Biochemist: The target is a ferritin-like protein from Enterobacteriaceae, with the sequence MAAVGMVQKLNTPMNLEFYASNLYLHLSEWCSEHSLTGTATFLRTQAQGNVTQMMRMFNFMKNAGATPIVKAIDVPGEELCSLEELFQKTLEDYQQRASTLSRLADEAKALNDASTLDFLHTPGKRAAAGWRTFTNYSRRSSQR

The starting minibinder is MEKAQKIIDELKEKADNDLSPTSKDFIEDIISAVKKSKGKTDDDYVYLLEQAFDIVDLLEERNS

The predicted pose of the binder on its target:
Amino acid sequence: MAAVGMVQKLNTPMNLEFYASNLYLHLSEWCSEHSLTGTATFLRTQAQGNVTQMMRMFNFMKNAGATPIVKAIDVPGEELCSLEELFQKTLEDYQQRASTLSRLADEAKALNDASTLDFLHTPGKRAAAGWRTFTNYSRRSSQR
Amino acid sequence: MEKAQKIIDELKEKADNDLSPTSKDFIEDIISAVKKSKGKTDDDYVYLLEQAFDIVDLLEERNS
Repeated sequence: MAAVGMVQKLNTPMNLEFYASNLYLHLSEWCSEHSLTGTATFLRTQAQGNVTQMMRMFNFMKNAGATPIVKAIDVPGEELCSLEELFQKTLEDYQQRASTLSRLADEAKALNDASTLDFLHTPGKRAAAGWRTFTNYSRRSSQR
Repeated sequence: MEKAQKIIDELKEKADNDLSPTSKDFIEDIISAVKKSKGKTDDDYVYLLEQAFDIVDLLEERNS
């Protein structure tokens, strides 16, 4: 069944979730150091969600006969200079994860892999629904 | 600060009605930081606030 080869491709987004969890913990410490305690708490909550998503993907892969491979994380040692940079890193990370999942959902649909497609669309529907472009939804049009 | 204030008002309404407590705390942090910040233009604040809006809208995990 081609599904095992398709399911094995979830190894990429699984590792991206793990990277995101580490990135957000790193960013949360910057927020704590700069008296943004509400922002730090928000980011730690997101990091917990990323670990949950990673484990969901890990378990789905195992149940489908695939082999999850957890990779080393090279989370940045570079220092942040501003809140704007922190937001940019957060949005870039989300975009990469969403784009990757959207591409895999398209592939699963093309292969008629309903199980993988359903998995991608059910948990974390926002991530499985794919990317959002920042331009068409931007605050420049949000005067309402 | 005219455009920024309009976005601040929208964010407060979203935080009061649609967001989890942690997302609300995040948005309140950013609004406070913008109000305390100096040396930036109205457009700079608008950009930052719109990024905060995007982050909350995209990353709010509790509603999925």

Structural biologist: Every structure and binding effect we discuss is predicted, and none is measured.

Biochemist: Round 1 changes the binder's Ile55 to Leu, Leu59 to Gly and Glu60 to Lys. On the target, Ile55 touches Phe42, Phe87, Thr90 and Leu91, Leu59 touches Tyr24, Gln46 and Tyr94, and Glu60 grazes Arg126. Do these mutations reduce affinity?

Structural biologist: Yes, predicted affinity decreases, so we keep the starting design. The binder shifts, Leu55 trades the target's Leu91 for Tyr94, Gly59 hardly reaches the surface, and Lys60 has no steady partner. Removing the leucine at 59 probably costs useful packing.

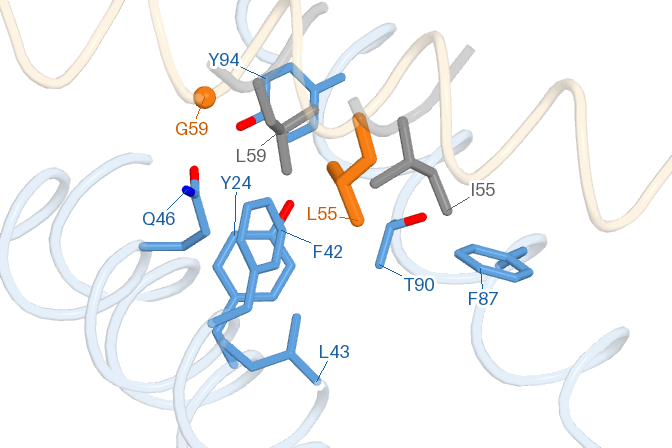
Ile55 to Leu and Leu59 to Gly, with old side chains in gray, new ones in orange, and target residues including Phe42, Phe87 and Tyr94 in blue. Here and below, any dashes link polar atoms that lie close in one sampled model; the text follows the consensus of the predictions, so the two can differ.

Biochemist: Round 2 tries Glu10 to Gln, Ile30 to Lys and Leu49 to Met. Only Ile30, in helix 2, touches the target, at Leu83 and Phe87. Is this bad news for binding?

Structural biologist: Yes, predicted binding suffers greatly, and no reliable bound arrangement emerges. The likeliest cause is lysine's charge, which is costly to bury against nonpolar side chains.

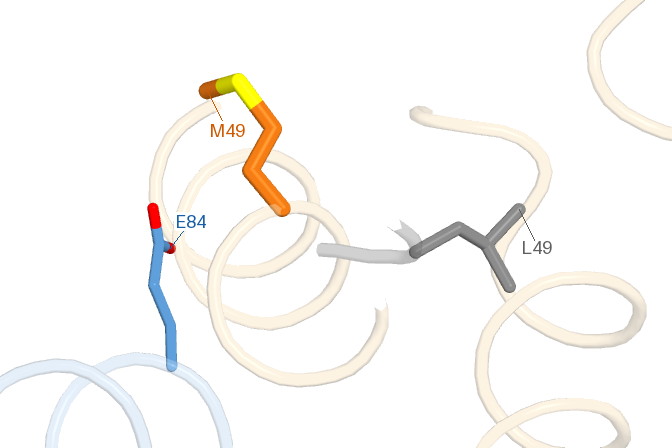
Leu49 to Met near the target's Glu84, with the variant overlaid on the earlier pose.

Biochemist: Round 3 changes Ala52 to Leu and Ser64 to Asp. Ala52, in helix 3, rests on the target's Phe87, while the terminal Ser64 brushes its Gly124. Is this an improvement or a regression?

Structural biologist: A large predicted regression, with no dependable placement of the binder. Leucine may be too big for the space beside Phe87, though its effect isn't isolated.

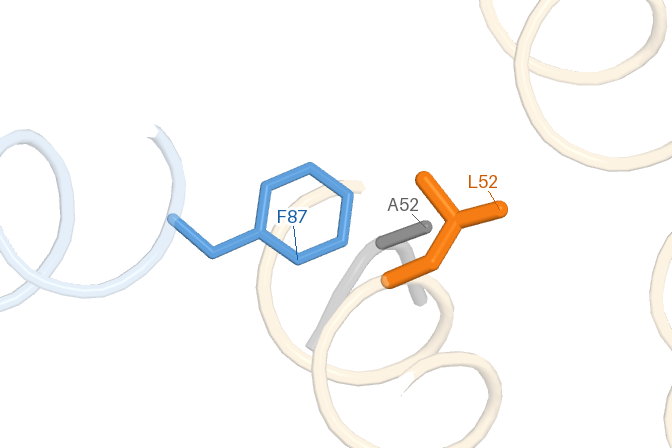
Ala52 to Leu beside the target's Phe87.

Biochemist: Round 4 combines Ile30 to Glu, Leu48 to Val and Ala52 to Gln. All the original residues touch the target's Phe87; Ile30 and Leu48 also meet its Leu83, and Leu48 its Glu84. Would binding be unaffected?

Structural biologist: No, it is predicted to drop sharply. There is no trustworthy complex to inspect, but adding polar groups and shortening the leucine plausibly spoils a hydrophobic cluster.

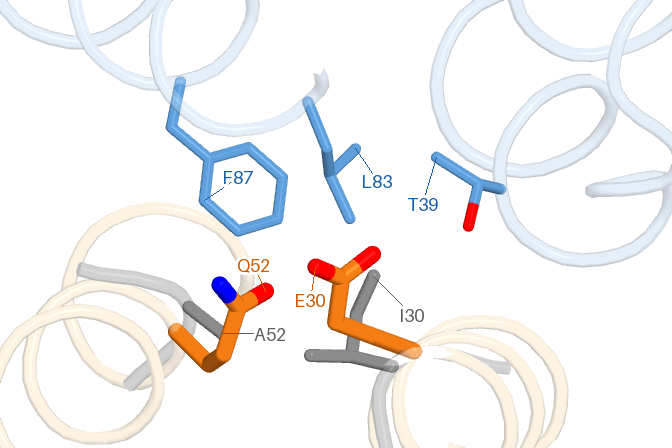
Ile30 to Glu and Ala52 to Gln, overlaid on the earlier pose near the target's Thr39, Leu83 and Phe87.

Biochemist: Round 5 has Glu10 to Lys, Ser23 to Tyr and Gln51 to Val. Glu10 has no steady partner, Ser23 meets the target's Phe42, and Gln51 lies against its Phe87 and Leu91. What is the expected effect?

Structural biologist: Binding is expected to diminish greatly, and the binder's position becomes uncertain. Tyrosine may crowd Phe42, while valine has less reach than glutamine and suits a helix less well.

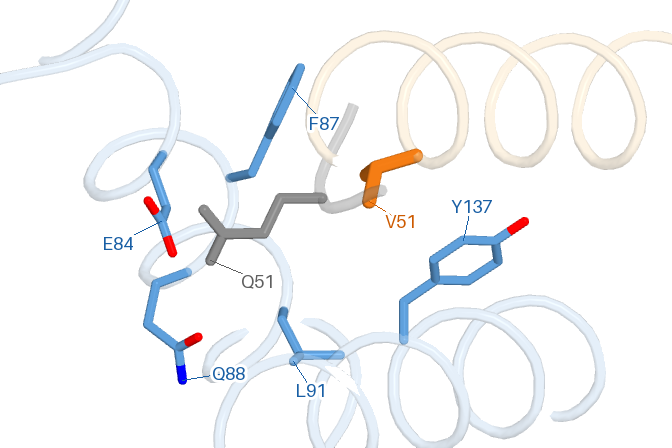
Gln51 to Val near the target's Phe87, Gln88 and Leu91.

Biochemist: Round 6 pairs Glu10 to Gln, off the interface, with Phe26 to Asn. Phe26, in helix 2, nestles against the target's Thr39, Phe42 and Phe87. What is the net effect?

Structural biologist: A large net loss in computed binding, without a convincing complex. A small, polar asparagine probably cannot replace a ring that spans both target phenylalanines.

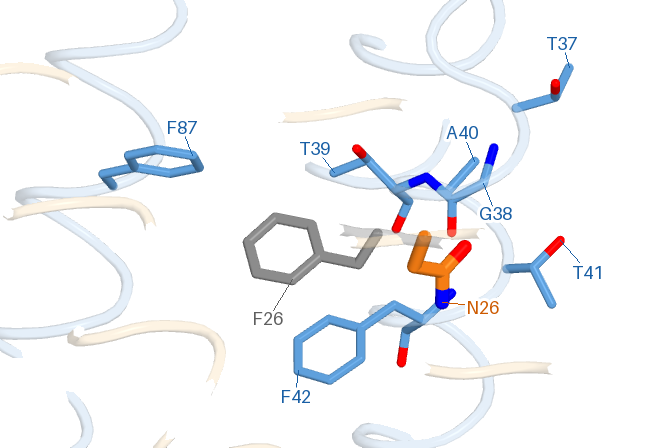
Phe26 to Asn, overlaid on the earlier pose near the target's Thr39, Phe42 and Phe87.

Biochemist: Round 7 changes Asp29 to His, Tyr47 to Asn and Asn63 to Gln. Asp29 touches the target's Leu36 and Gly38, and hydrogen-bonds to the backbone of Thr37, Gly38 and Thr39 and to Thr39's side chain. Tyr47 meets the target's Glu84, and Asn63 grazes its Arg126. Does affinity fall?

Structural biologist: Yes, predicted affinity falls steeply, so the starting design remains the best design so far. The binder docks differently: His29 meets the target's Phe58 and Val70, Asn47 hydrogen-bonds to its Glu29, and Gln63 is free. Aspartate suits the exposed backbone amides at the start of a target helix, and histidine likely loses that anchor.

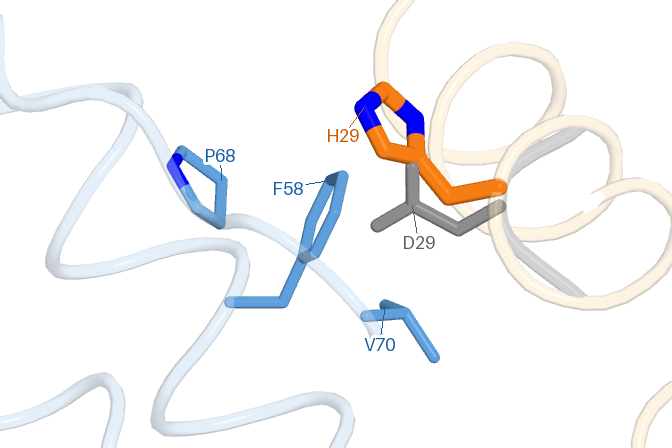
Asp29 to His near the target's Phe58, Pro68 and Val70, with the old binder overlaid on the new pose.

Biochemist: Round 8 brings Thr22 to Glu, Glu60 to Asp and Glu61 to Pro. Thr22 skims the target's Gly38, Thr41, Phe42 and Thr45. In the binder's tail, Glu61 rests on the target's Arg126, which Glu60 only brushes. Is that bad news?

Structural biologist: No, good news: predicted binding rises, and this becomes the best design so far. In a shifted pose, Glu22 lies against the target's Phe42 and Thr45, and Asp25 meets its Gly38. Pro61 grazes the target's Phe42, Thr45 and Gln46, Asp60 is free, and Leu59 loses its packing against Gln46. Glutamate's longer side chain may add packing, and proline may steady the tail, but I can't separate their effects.

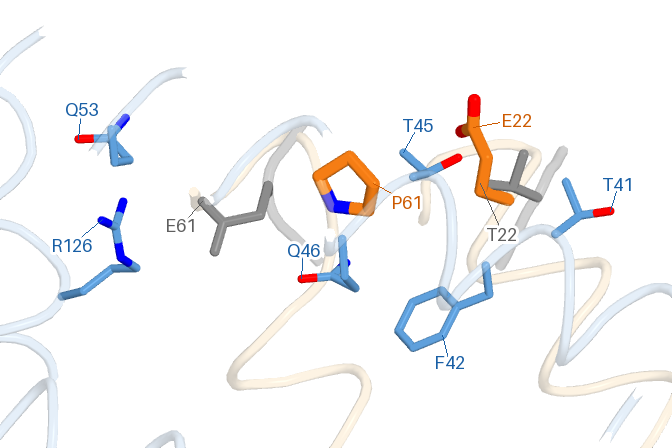
Thr22 to Glu and Glu61 to Pro with the target's Phe42, Thr45, Gln46 and Arg126.

Biochemist: On that design, round 9 makes Asp29 to Thr and Gln51 to Val. Asp29 still hydrogen-bonds to the target's Thr37 through Thr39, and Gln51 touches its Phe87 and Leu91. Improvement or regression?

Structural biologist: A severe regression in modelled binding, leaving no credible docking. Both positions have figured in earlier losses, and neutral threonine probably cannot reproduce the carboxylate's hydrogen bonds.

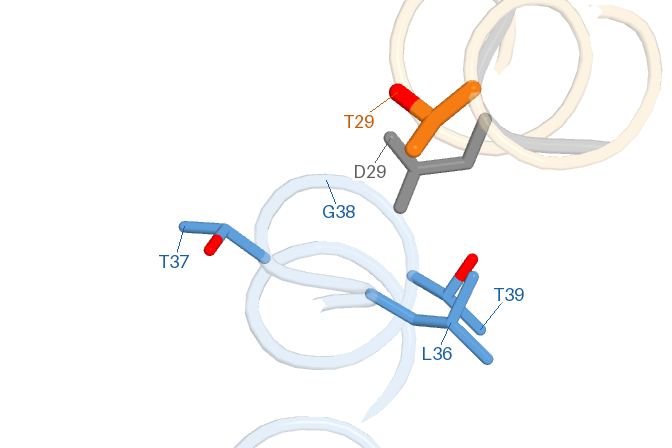
Asp29 to Thr, overlaid on the earlier pose beside the target's Leu36 through Thr39.

Biochemist: Round 10 tries Ser23 to Phe and Pro61 to Thr. Ser23 sits against the target's Phe42, and Pro61 lightly touches its Phe42, Thr45 and Gln46. Would binding stay the same?

Structural biologist: No, it is predicted to plunge, and the binder cannot be placed reliably. As with tyrosine, a ring at 23 may not fit, although losing the proline could also matter.

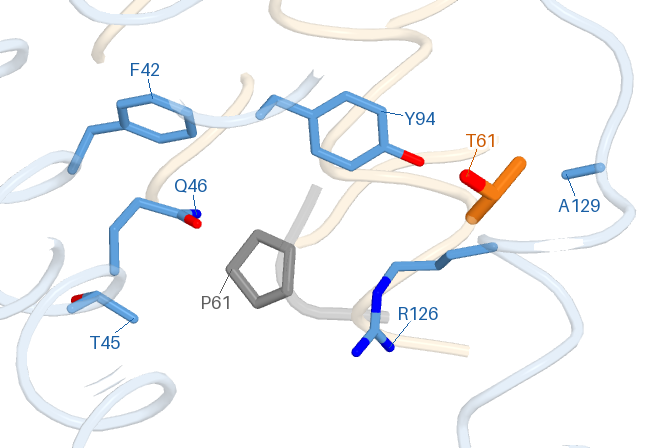
Pro61 to Thr, overlaid on the earlier pose near the target's Phe42, Thr45 and Gln46.

Biochemist: Round 11 changes Asp43 to Val and Leu59 to His, both in helix 3. Asp43 has no lasting contact, while Leu59 touches the target's Tyr94 and makes a backbone hydrogen bond to its Gln46. What should I expect?

Structural biologist: Much weaker predicted binding. Val43 stays free and His59 contacts the target's Phe42, Gln46 and Tyr94, but Glu22 loses the target's Thr45 and Ile55 its Thr90. The polar ring may fit less well than leucine and disturb nearby packing.

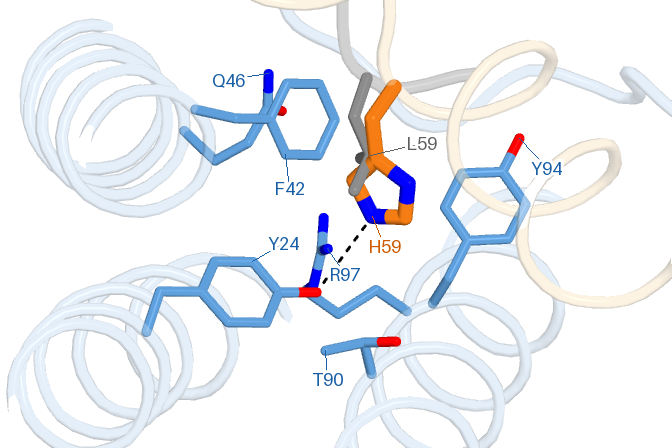
Leu59 to His among the target's Phe42, Gln46 and Tyr94.

Biochemist: Round 12 makes Lys40 to Gly, Glu50 to Lys and Phe53 to His. Lys40, in a loop, forms a salt bridge with the target's Glu84, Glu50 is free, and Phe53 brushes the target's Tyr137. What is the net effect?

Structural biologist: Essentially none is predicted, and the mutations aren't kept. None of the new residues holds a contact, and the binder shifts so that Leu59 rests against the target's Gln46. The salt bridge seems dispensable, perhaps because water competes for those charges.

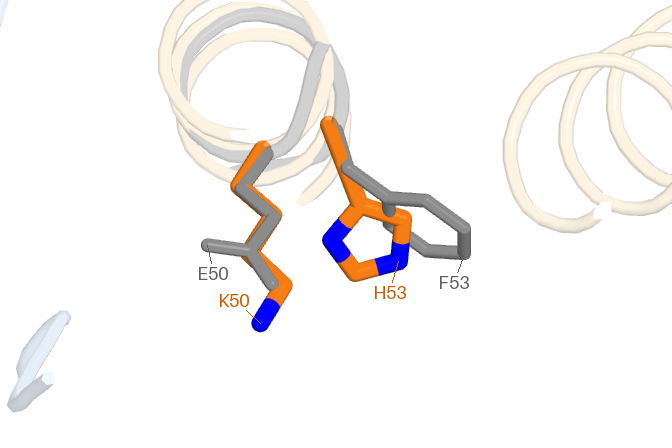
Phe53 to His and Glu50 to Lys, with the old binder overlaid on the new pose and no target residue near enough to draw.

Biochemist: Round 13 pairs Leu48 to Glu with Asn63 to Asp. Leu48 covers the target's Leu83, Glu84 and Phe87, and Asn63 now has no steady partner. Does this reduce affinity?

Structural biologist: Yes, computed affinity decreases. In a shifted pose, Glu48 only grazes Phe87, and the target's Glu84 loses Lys40 while gaining Tyr47. Asp63 forms a salt bridge with the target's Arg126, but that apparently cannot repay the lost hydrophobic packing.

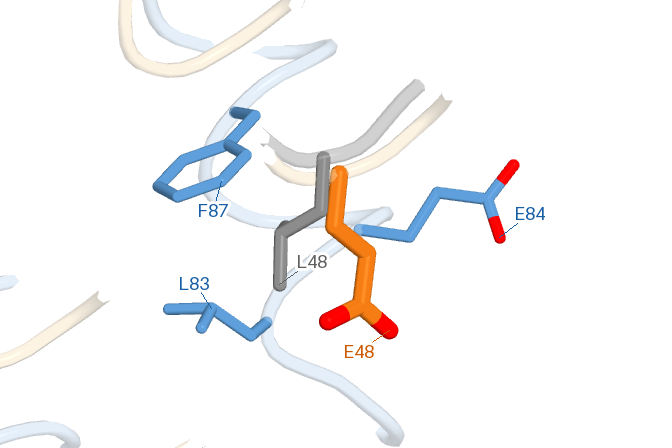
Leu48 to Glu beside the target's Leu83, Glu84 and Phe87.

Biochemist: Round 14 has Leu58 to Tyr and Ser64 to Gln. Leu58 leans on the target's Tyr94, and Ser64 skims its Arg126. Is this bad news for binding?

Structural biologist: No, the prediction is neutral, so the best design so far stands. With a shift, Tyr58 reaches the target's Leu91 as well as Tyr94, Leu59 settles against its Gln46, and Gln64 brushes its Pro123 and Arg126. Position 58 seems to have room for a ring, without clear benefit.

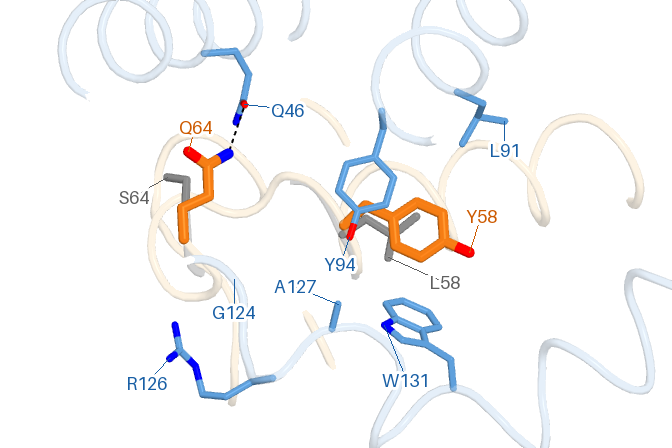
Leu58 to Tyr and Ser64 to Gln with the target's Leu91, Tyr94 and Arg126.

Biochemist: Round 15 tries Lys3 to Glu, Tyr47 to Phe and Phe53 to Tyr. Lys3 is off the interface, Tyr47 just reaches the target's Gln88, and Phe53 grazes its Tyr137. Improvement or regression?

Structural biologist: Neither; predicted binding is on par, and nothing is carried forward. Phe47 brushes the target's Arg144, while Glu3 and Tyr53 are free. These positions probably contribute little here.

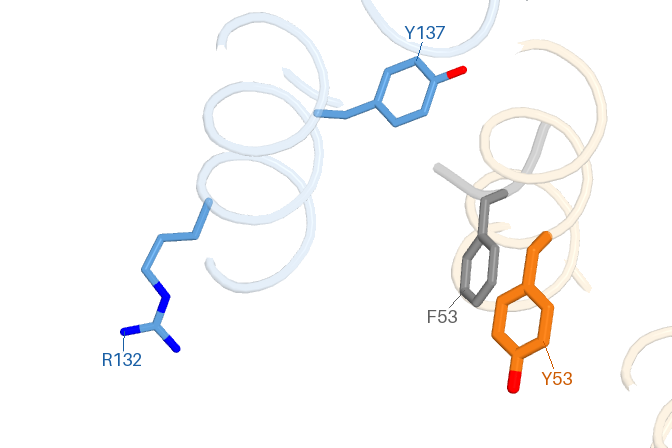
Phe53 to Tyr near the target's Arg132 and Tyr137.

Biochemist: Round 16 changes Asp54 to Gln, Ile55 to Tyr and Ser64 to Asp. Ile55 sits among the target's Phe42, Phe87, Thr90 and Leu91. Asp54 skims its Leu91, Arg132 and Phe134, and Ser64 its Arg126. Would binding be unaffected?

Structural biologist: No, modelled binding drops heavily, and no reliable complex results. Tyrosine is plausibly too bulky for the isoleucine's niche, though the other mutations may contribute.

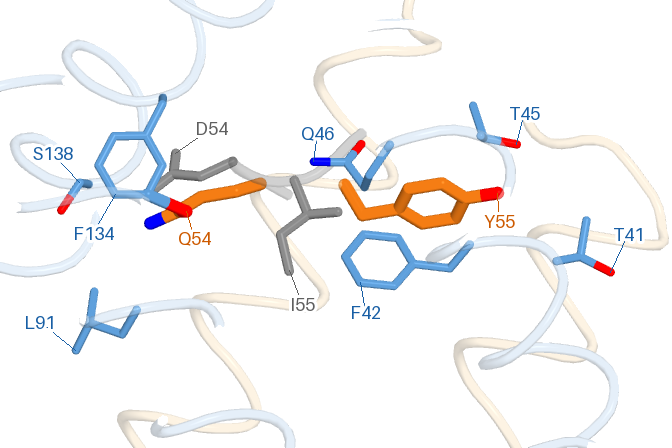
Ile55 to Tyr and Asp54 to Gln near the target's Phe42, Leu91 and Phe134.

Biochemist: Round 17 makes Ser23 to Gly and Asp25 to Gly, both in helix 2. Ser23 contacts the target's Phe42, and Asp25 its Gly38. What is the expected effect?

Structural biologist: It is expected to enhance binding, and this becomes the best design so far. The pose shifts, with Gly23 only brushing the target's Phe42 and Gly25 its Gly38 and Thr39. Those lighter contacts don't explain the gain, though removing side chains might let the helix seat better.

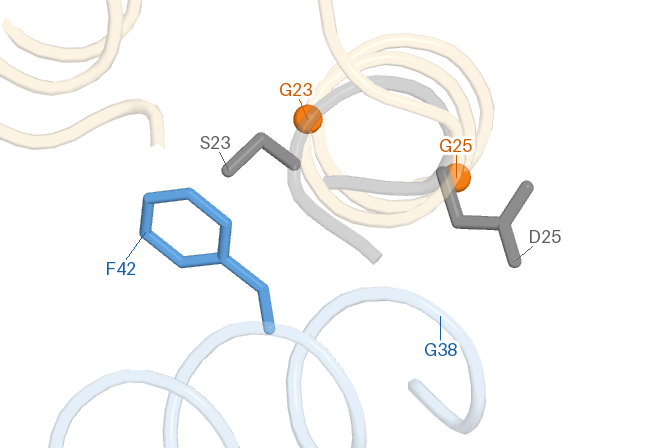
Asp25 to Gly and Ser23 to Gly beside the target's Gly38 and Phe42.

Biochemist: From there, round 18 tries Val34 to Ala, Gln51 to Leu and Leu58 to Lys. Val34 is off the interface, Gln51 touches the target's Phe87 and Leu91, and Leu58 its Tyr94 and Tyr137. What is the net effect?

Structural biologist: A net loss in predicted binding. Leu51 retains only Phe87, and Lys58 only Tyr94. Lys40 loses its salt bridge and Phe53 its contact with the target's Arg140, although Tyr47 gains the target's Glu84 and Gln88, and Asp54 its Leu91. Poorer packing at 51 and 58 may outweigh those gains.

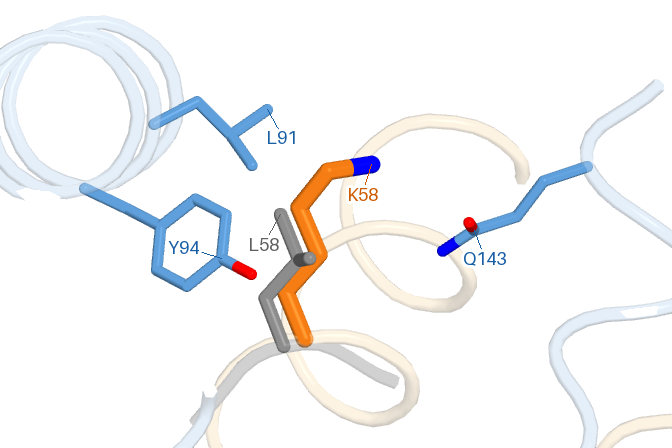
Leu58 to Lys near the target's Leu91, Tyr94 and Gln143, with the old binder overlaid on the new pose.

Biochemist: Round 19 pairs Glu50 to Tyr with Pro61 to Asn. Glu50 has no steady partner, and Pro61 grazes the target's Phe42, Thr45 and Gln46. Does affinity decrease?

Structural biologist: Yes, predicted affinity decreases greatly. Tyr50 meets the target's Tyr137, and Asn61 brushes its Arg126. The shifted binder gains contacts with the target's Phe42 and Phe134, but Glu22, Leu48 and Gln51 lose its Thr45, Leu83 and Leu91, respectively. Both replacements of Pro61 accompany large losses, so its rigidity may matter.

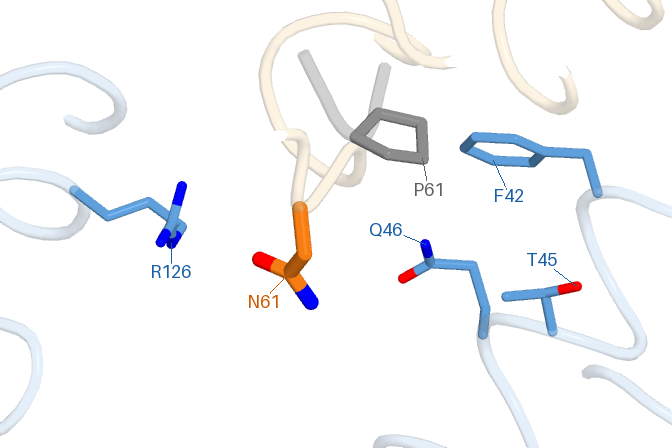
Pro61 to Asn with the target's Phe42, Thr45, Gln46 and Arg126.

Biochemist: Which design is best overall?

Structural biologist: The one from round 17, predicted to bind far better than the start. It carries Thr22 to Glu, Ser23 to Gly, Asp25 to Gly, Glu60 to Asp and Glu61 to Pro, giving MEKAQKIIDELKEKADNDLSPEGKGFIEDIISAVKKSKGKTDDDYVYLLEQAFDIVDLLDPRNS

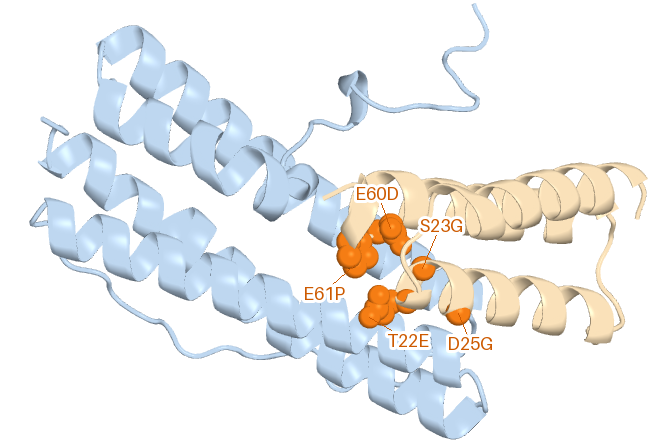
The final complex, with the target in pale blue, the binder in pale orange, and side chains that differ from the start as orange spheres.

Biochemist: So what does this target want from a binder?

Structural biologist: The predictions favor snug, mostly nonpolar packing over the target's Phe42, Leu83, Phe87, Leu91 and Tyr94. On the binder, that means an aromatic Phe26, aliphatic Ile30, Leu48, Ile55 and Leu59, a small Ala52, glutamine at 51, and leucine or tyrosine at 58. Asp29 supplies the polar anchor to the target's Thr37 through Thr39. Glu22 with Asp60 and Pro61, and glycines at 23 and 25, are favored as groups, since no round isolates one mutation.

The predictions disfavor charges at 30 or 48, bulky replacements at 23, 52 or 55, and giving up Phe26, Asp29, Leu59 or Pro61. Peripheral positions such as 3, 40 and 53 appear more forgiving, and an extra salt bridge at the edge seems a poor trade for hydrophobic packing at the centre.